Student: Which surface does this minibinder cover on its target, a YVTN family beta-propeller domain-containing protein from a Candidatus Rokubacteria bacterium?

The target sequence is: MWVQTADANTNVVLDASDLAVLSTQPTGKQPVTNAWTRDRRYAVVTNGQDTFAQIFDARTFKEVKRLTIGQGGSNIGFSRDGKTAFIAVRGTNDVAVIDIEKLALASRIRAGTEPQGLIVR

The starting binder is: RPLLEIKNNGDQVTFRARTPELRKRVYEFAEKFGLKLIKIDPERHELTFAIPKGVRINLPGQKQQ

In silico complex, binder last:
Amino acid sequence: MWVQTADANTNVVLDASDLAVLSTQPTGKQPVTNAWTRDRRYAVVTNGQDTFAQIFDARTFKEVKRLTIGQGGSNIGFSRDGKTAFIAVRGTNDVAVIDIEKLALASRIRAGTEPQGLIVR
Amino acid sequence: RPLLEIKNNGDQVTFRARTPELRKRVYEFAEKFGLKLIKIDPERHELTFAIPKGVRINLPGQKQQ
């Protein structure tokens, strides 16, 4: 179980069976979202008043990557196969596309460029 | 059968703590993160707290394994 606090800019990891604190780690300014990769290897944290997202190893709780995605990372989505993360970025008004296998920014999807098939009813 | 069960909907979190020790840890957790107690169900051993703005609790999808 992971708890982010925007006032303290911390990520606290607890054992969900007994609430023991396992790790406390710094975040960027104003953590907004924490999302697990589909394979549960990683947790991705967006920082709403900062330019980077953080990737933590879910077993060691260590930050393994810090990716500059632009100002105001917010919502996180994952592809169905779990190989890709999508992070909405307010400051650049686009979506950062993250390669989960490489832990790297792979591309961007600009606002207003989405194919109609990406907005499925 | 887990002795501590956690249900989070984003605005509220419910703990079902089946032992007095776990219930004490739930109250300590709530104090640490500024959660406000809003409901007690003693028959089910459940405590429900409101989650303040600026705090986000994430469970790793225990319901969707």

Tutor: It covers the target's first strands and a neighboring loop. A binder strand pairs with the backbone of target Trp2 and Gln4, while the binder's first helix and nearby strands cover the nonpolar Met1, Val3, Val12, Leu14 and Leu19. Binder Arg25 forms a salt bridge with target Asp18. All structures and outcomes here are computational estimates, and none has been measured.

Student: What happens on changing binder Asn58 to Phe? It sits in the pairing strand, bonds to the backbone of target Trp2 and rests against Asn34.

Tutor: That design is predicted to bind more tightly and becomes the working design. Phe58 keeps the backbone bond and lies against target Gln4, Thr33, Asn34 and Trp36. The broad ring probably buries surface that the small amide leaves exposed.

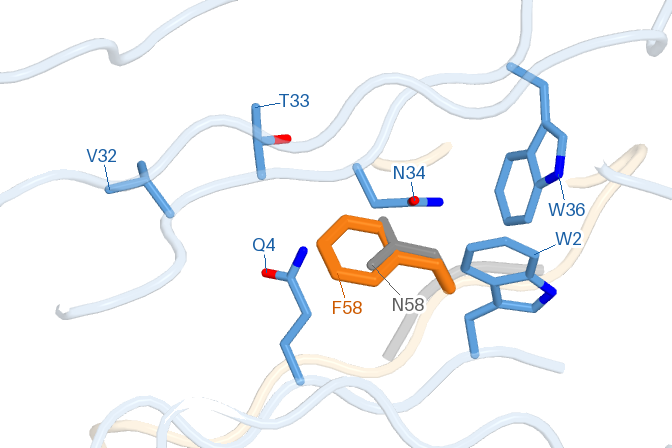
Asn58 to Phe near target Trp2, Gln4, Thr33, Asn34 and Trp36, with the old side chain gray, the new one orange and target residues blue. Dashes in these pictures mark polar contacts in a single prediction; the description keeps to bonds found in a majority of the models.

Student: What about binder Arg25 to Lys with Ile57 to Leu? The helix arginine bonds to target Asp18, and the strand isoleucine covers Met1 and Val3.

Tutor: The pair is predicted to be tolerated, without a gain, so the working design stands. Leu57 covers the same residues, as suits a similar nonpolar side chain. Lys25 only grazes target Asp18 and Leu19, which suggests the salt bridge is dispensable in this combination.

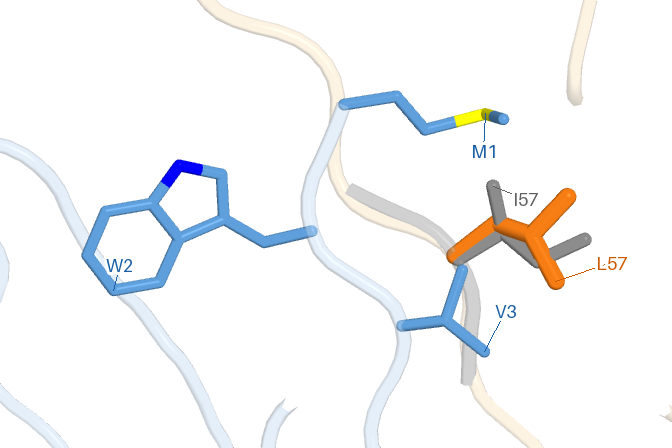
Ile57 to Leu beside target Met1, Trp2 and Val3.

Student: And binder Leu59 to Asn with Pro60 to Leu? These loop residues lie against target Met1 and Trp36, respectively.

Tutor: This is a poorer predicted binder. Leu60 gains a backbone bond to target Met1 and touches Trp2 and Trp36, but Asn59 hardly reaches Met1, and binder Phe58 loses Trp36. Lost nonpolar contact may outweigh the new bond, though either change could be responsible.

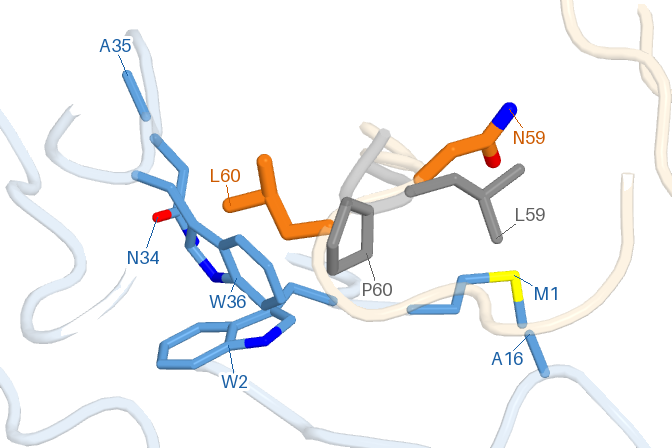
Pro60 to Leu and Leu59 to Asn near target Met1, Trp2 and Trp36.

Student: Take binder Leu4 to Val with Arg56 to Glu. The first-strand leucine touches target Ser17 and Leu19, and the arginine, in the pairing strand, bonds to the backbones of Gln4 and Val32.

Tutor: The calculation strongly disfavors this design. Val4 gains a backbone bond to target Ser17 but loses Leu19, and binder Leu22 loses Asp18. Glu56 keeps the Gln4 bond but drops the one to Val32, plausibly because a carboxylate cannot donate a hydrogen bond to a backbone carbonyl. Both sites may contribute.

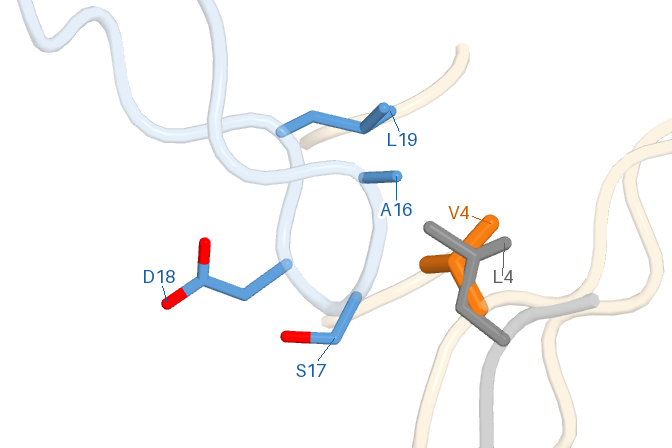
Leu4 to Val beside target Ser17, Asp18 and Leu19.

Student: What does binder Leu59 to Ala do alone, given that the leucine rests on target Met1?

Tutor: It is predicted to be damaging. Ala59 loses Met1 and merely brushes target Trp36. Together with the Asn variant, this suggests that the position needs a nonpolar side chain long enough to cover the methionine.

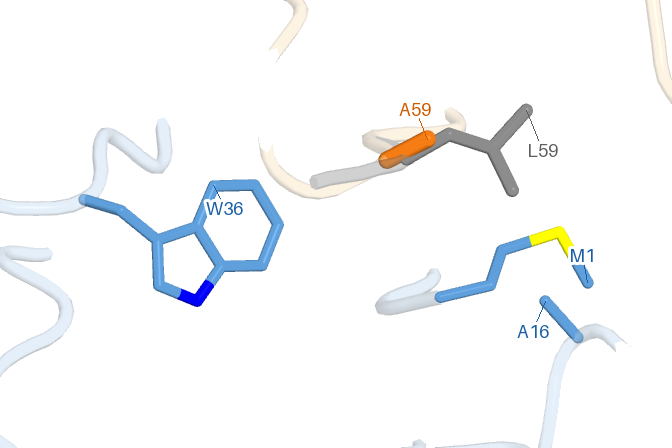
Leu59 to Ala near target Met1 and Trp36.

Student: How about binder Phe33 to Trp with Val55 to Phe? The helix phenylalanine covers target Val3, Val12 and Leu14, while the strand valine skims Val3, Gln4 and Thr5.

Tutor: The design is predicted to bind more weakly. Trp33 touches target Thr5 and Val12, giving up Val3 and Leu14, while Phe55 meets Val3 and Thr5. The two larger rings may crowd one patch, but their effects cannot be separated.

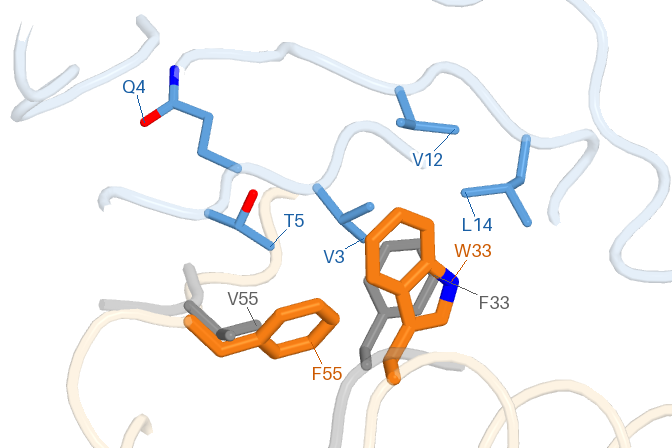
Phe33 to Trp and Val55 to Phe near target Val3, Thr5, Val12 and Leu14.

Student: Suppose binder Leu4 goes to Ile and Val55 to Ile. The leucine meets target Ser17 and Leu19, and the valine lightly touches Val3 through Thr5.

Tutor: That is disfavored by the calculation. Ile4 bonds to the backbone of target Ser17 and touches Ser17, Asp18 and Leu19, while Ile55 rests on Thr5. Binder Leu3 gains Ser17, and Leu22 loses Asp18. With gains as well as losses, the contacts offer no clear explanation.

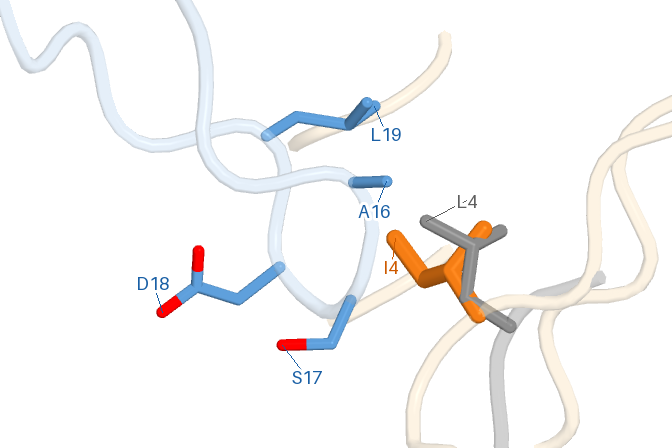
Leu4 to Ile beside target Ser17, Asp18 and Leu19.

Student: What about binder Lys32 to Arg, at a helix position with no lasting target contact?

Tutor: Predicted binding is essentially unchanged, so Lys32 stays. Arg32 keeps the positive charge and just grazes target Val12, Val21 and Thr24, probably too lightly to matter.

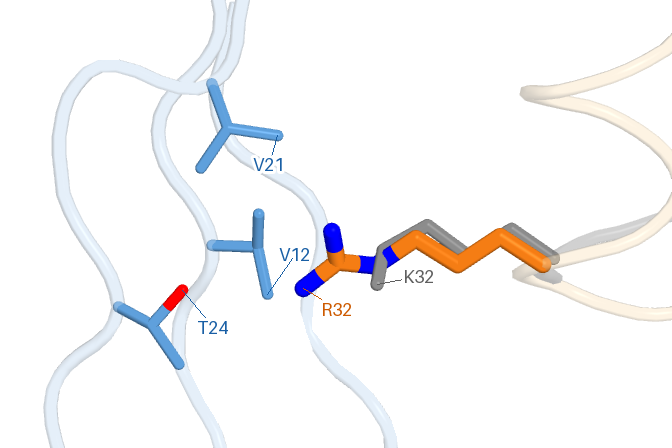
Lys32 to Arg near target Val12, Val21 and Thr24.

Student: And binder Gln64 to Asn? That tail residue has no consistent partner on the target.

Tutor: The calculation is indifferent, and the change is not kept. Asn64 touches target Ala35, but a contact from a presumably mobile tail may be worth little.

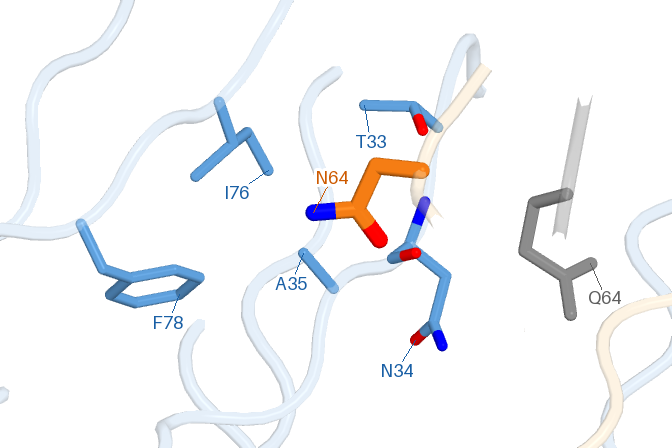
Gln64 to Asn near target Asn34 and Ala35, with the old binder overlaid on the new pose.

Student: How does binder Leu4 to Phe fare with Arg56 to Gln? The old residues touch target Ser17 and Leu19, and bond to Gln4 and Val32, respectively.

Tutor: They give a poorer predicted binder. Phe4 touches target Ala16, Ser17 and Leu19, and Gln56 keeps both hydrogen bonds, but binder Phe33 loses Leu14. The added bulk at 4 or the missing positive charge at 56 could be the cause.

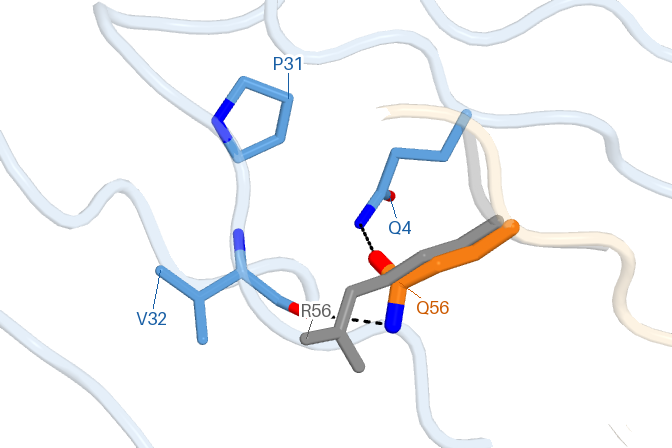
Arg56 to Gln beside target Gln4, Pro31 and Val32.

Student: What about binder Gly54 to Asn, in the loop whose backbone bonds to target Ala6?

Tutor: It is predicted to be tolerated but no better, so Gly54 remains. Asn54 keeps that bond and adds contact and a hydrogen bond with target Asp7. Such a bond may only replace those both groups make with water.

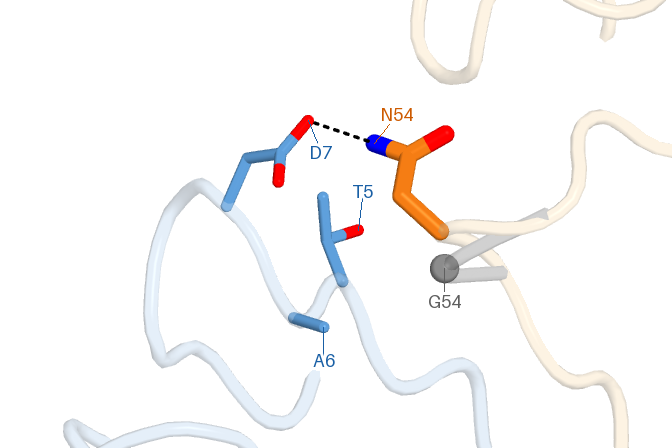
Gly54 to Asn beside target Thr5, Ala6 and Asp7.

Student: Consider binder Phe29 to Met with Arg56 to Lys. The helix phenylalanine covers target Met1, Val3, Leu14 and Leu19, and the arginine bonds to Gln4 and Val32.

Tutor: This combination is predicted to be advantageous, and both changes enter the working design. Lys56 retains the bonds and the charge. Met29 only lightly touches target Met1, Leu14 and Leu19, while binder Phe15 shifts from Leu19 to Met1. The contacts do not explain the gain. A flexible methionine might let the helix settle more comfortably, but neither change is tested alone.

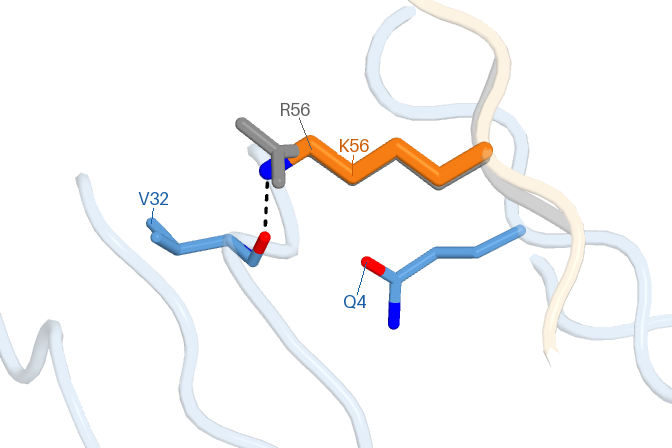
Arg56 to Lys beside target Gln4 and Val32.

Student: On that background, what does binder Gln64 to Asn do, starting from no persistent contact?

Tutor: It is neutral in the calculation and is left out. Asn64 touches target Ala35 and bonds to the backbone of Trp36, yet these tail contacts seem to add little.

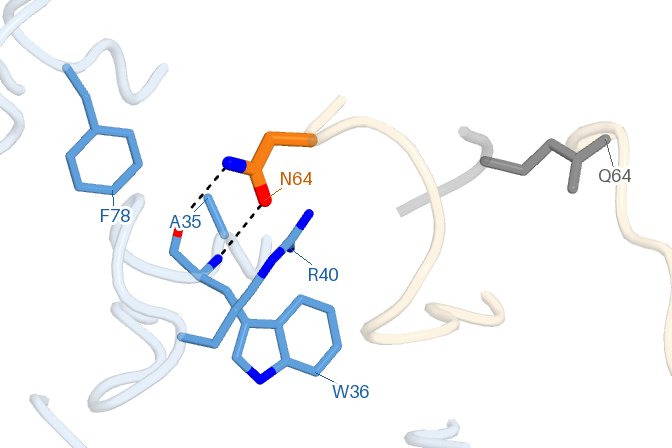
Gln64 to Asn near target Ala35 and Trp36, with the old binder overlaid on the new pose.

Student: And binder Gly54 to Asn with Lys63 to Thr? The glycine bonds to target Ala6, and the tail lysine has no regular partner.

Tutor: Predicted binding stays about level, so neither is adopted. Asn54 keeps Ala6 and again bonds to target Asp7, while Thr63 remains unengaged.

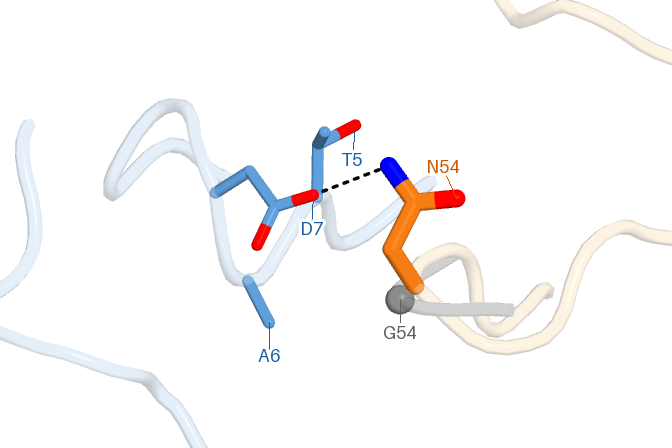
Gly54 to Asn near target Ala6 and Asp7.

Student: What if binder Gly54, with its Ala6 bond, goes to Asn alone in this working design?

Tutor: The change is neither favored nor disfavored by the calculation, and glycine stays. The bonds to target Ala6 and Asp7 recur, so Thr63 is unlikely to be masking a benefit in the paired design.

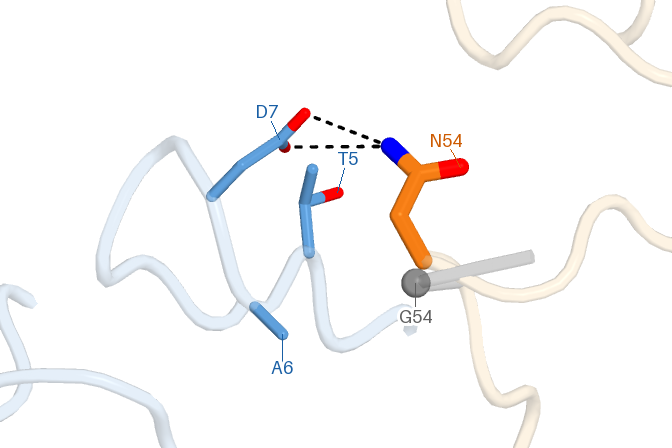
Gly54 to Asn alongside target Thr5, Ala6 and Asp7.

Student: How about binder Gln64 to Asn with Gln65 to Asn, where neither tail glutamine holds on to the target?

Tutor: These are predicted to be tolerated, with no advantage, and are not carried forward. Asn64 brushes target Trp36, Asn65 stays free, and binder Pro60 gains a backbone hydrogen bond to Arg40. Shortening these amides apparently matters little.

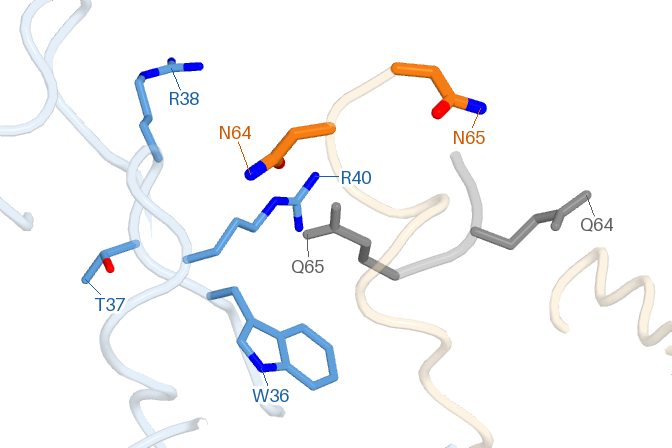
Gln64 to Asn and Gln65 to Asn near target Trp36 and Arg40, with the old binder overlaid on the new pose.

Student: Which design is best overall?

Tutor: The one carrying Asn58 to Phe, Phe29 to Met and Arg56 to Lys. It is a far better predicted binder than the start, with a confidently modelled interface.

Its sequence is: RPLLEIKNNGDQVTFRARTPELRKRVYEMAEKFGLKLIKIDPERHELTFAIPKGVKIFLPGQKQQ

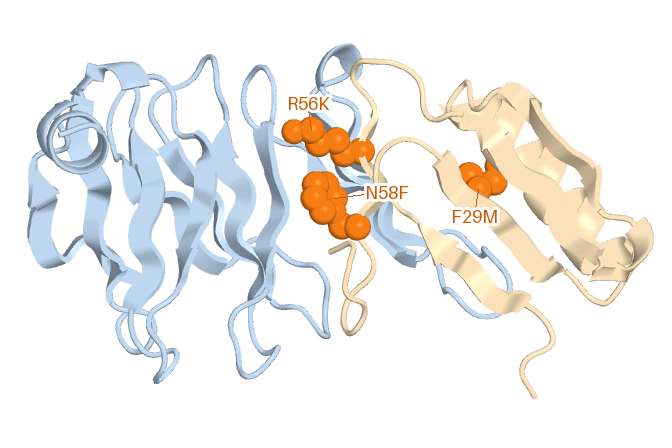
The final complex, with the target pale blue, the binder pale orange and side chains that differ from the start as orange spheres.

Student: So what does this target want from a binder?

Tutor: The predictions favor backbone pairing from binder positions 54, 56 and 58 to target Ala6, Gln4 and Trp2. Two preferences rest on single changes: an aromatic ring at 58, reaching toward target Trp36, and a sizable nonpolar residue at 59, covering Met1.

The best design also has Ile57 and Phe33 over target Val3, Pro60 against Trp36, and Leu4 and Val26 on Leu19. Arg25 pairs with target Asp18, though Lys25 and Leu57 together are tolerated. A positive hydrogen bond donor looks suitable at 56, where Lys is favored together with Met29.

The predictions argue against small or polar residues at 59. More tentatively, since these changes come in pairs, they discourage replacing Leu4 or Pro60, enlarging Phe33 or Val55, and removing or reversing the charge at 56. Extra polar contacts from position 54 or the tail bring no predicted gain.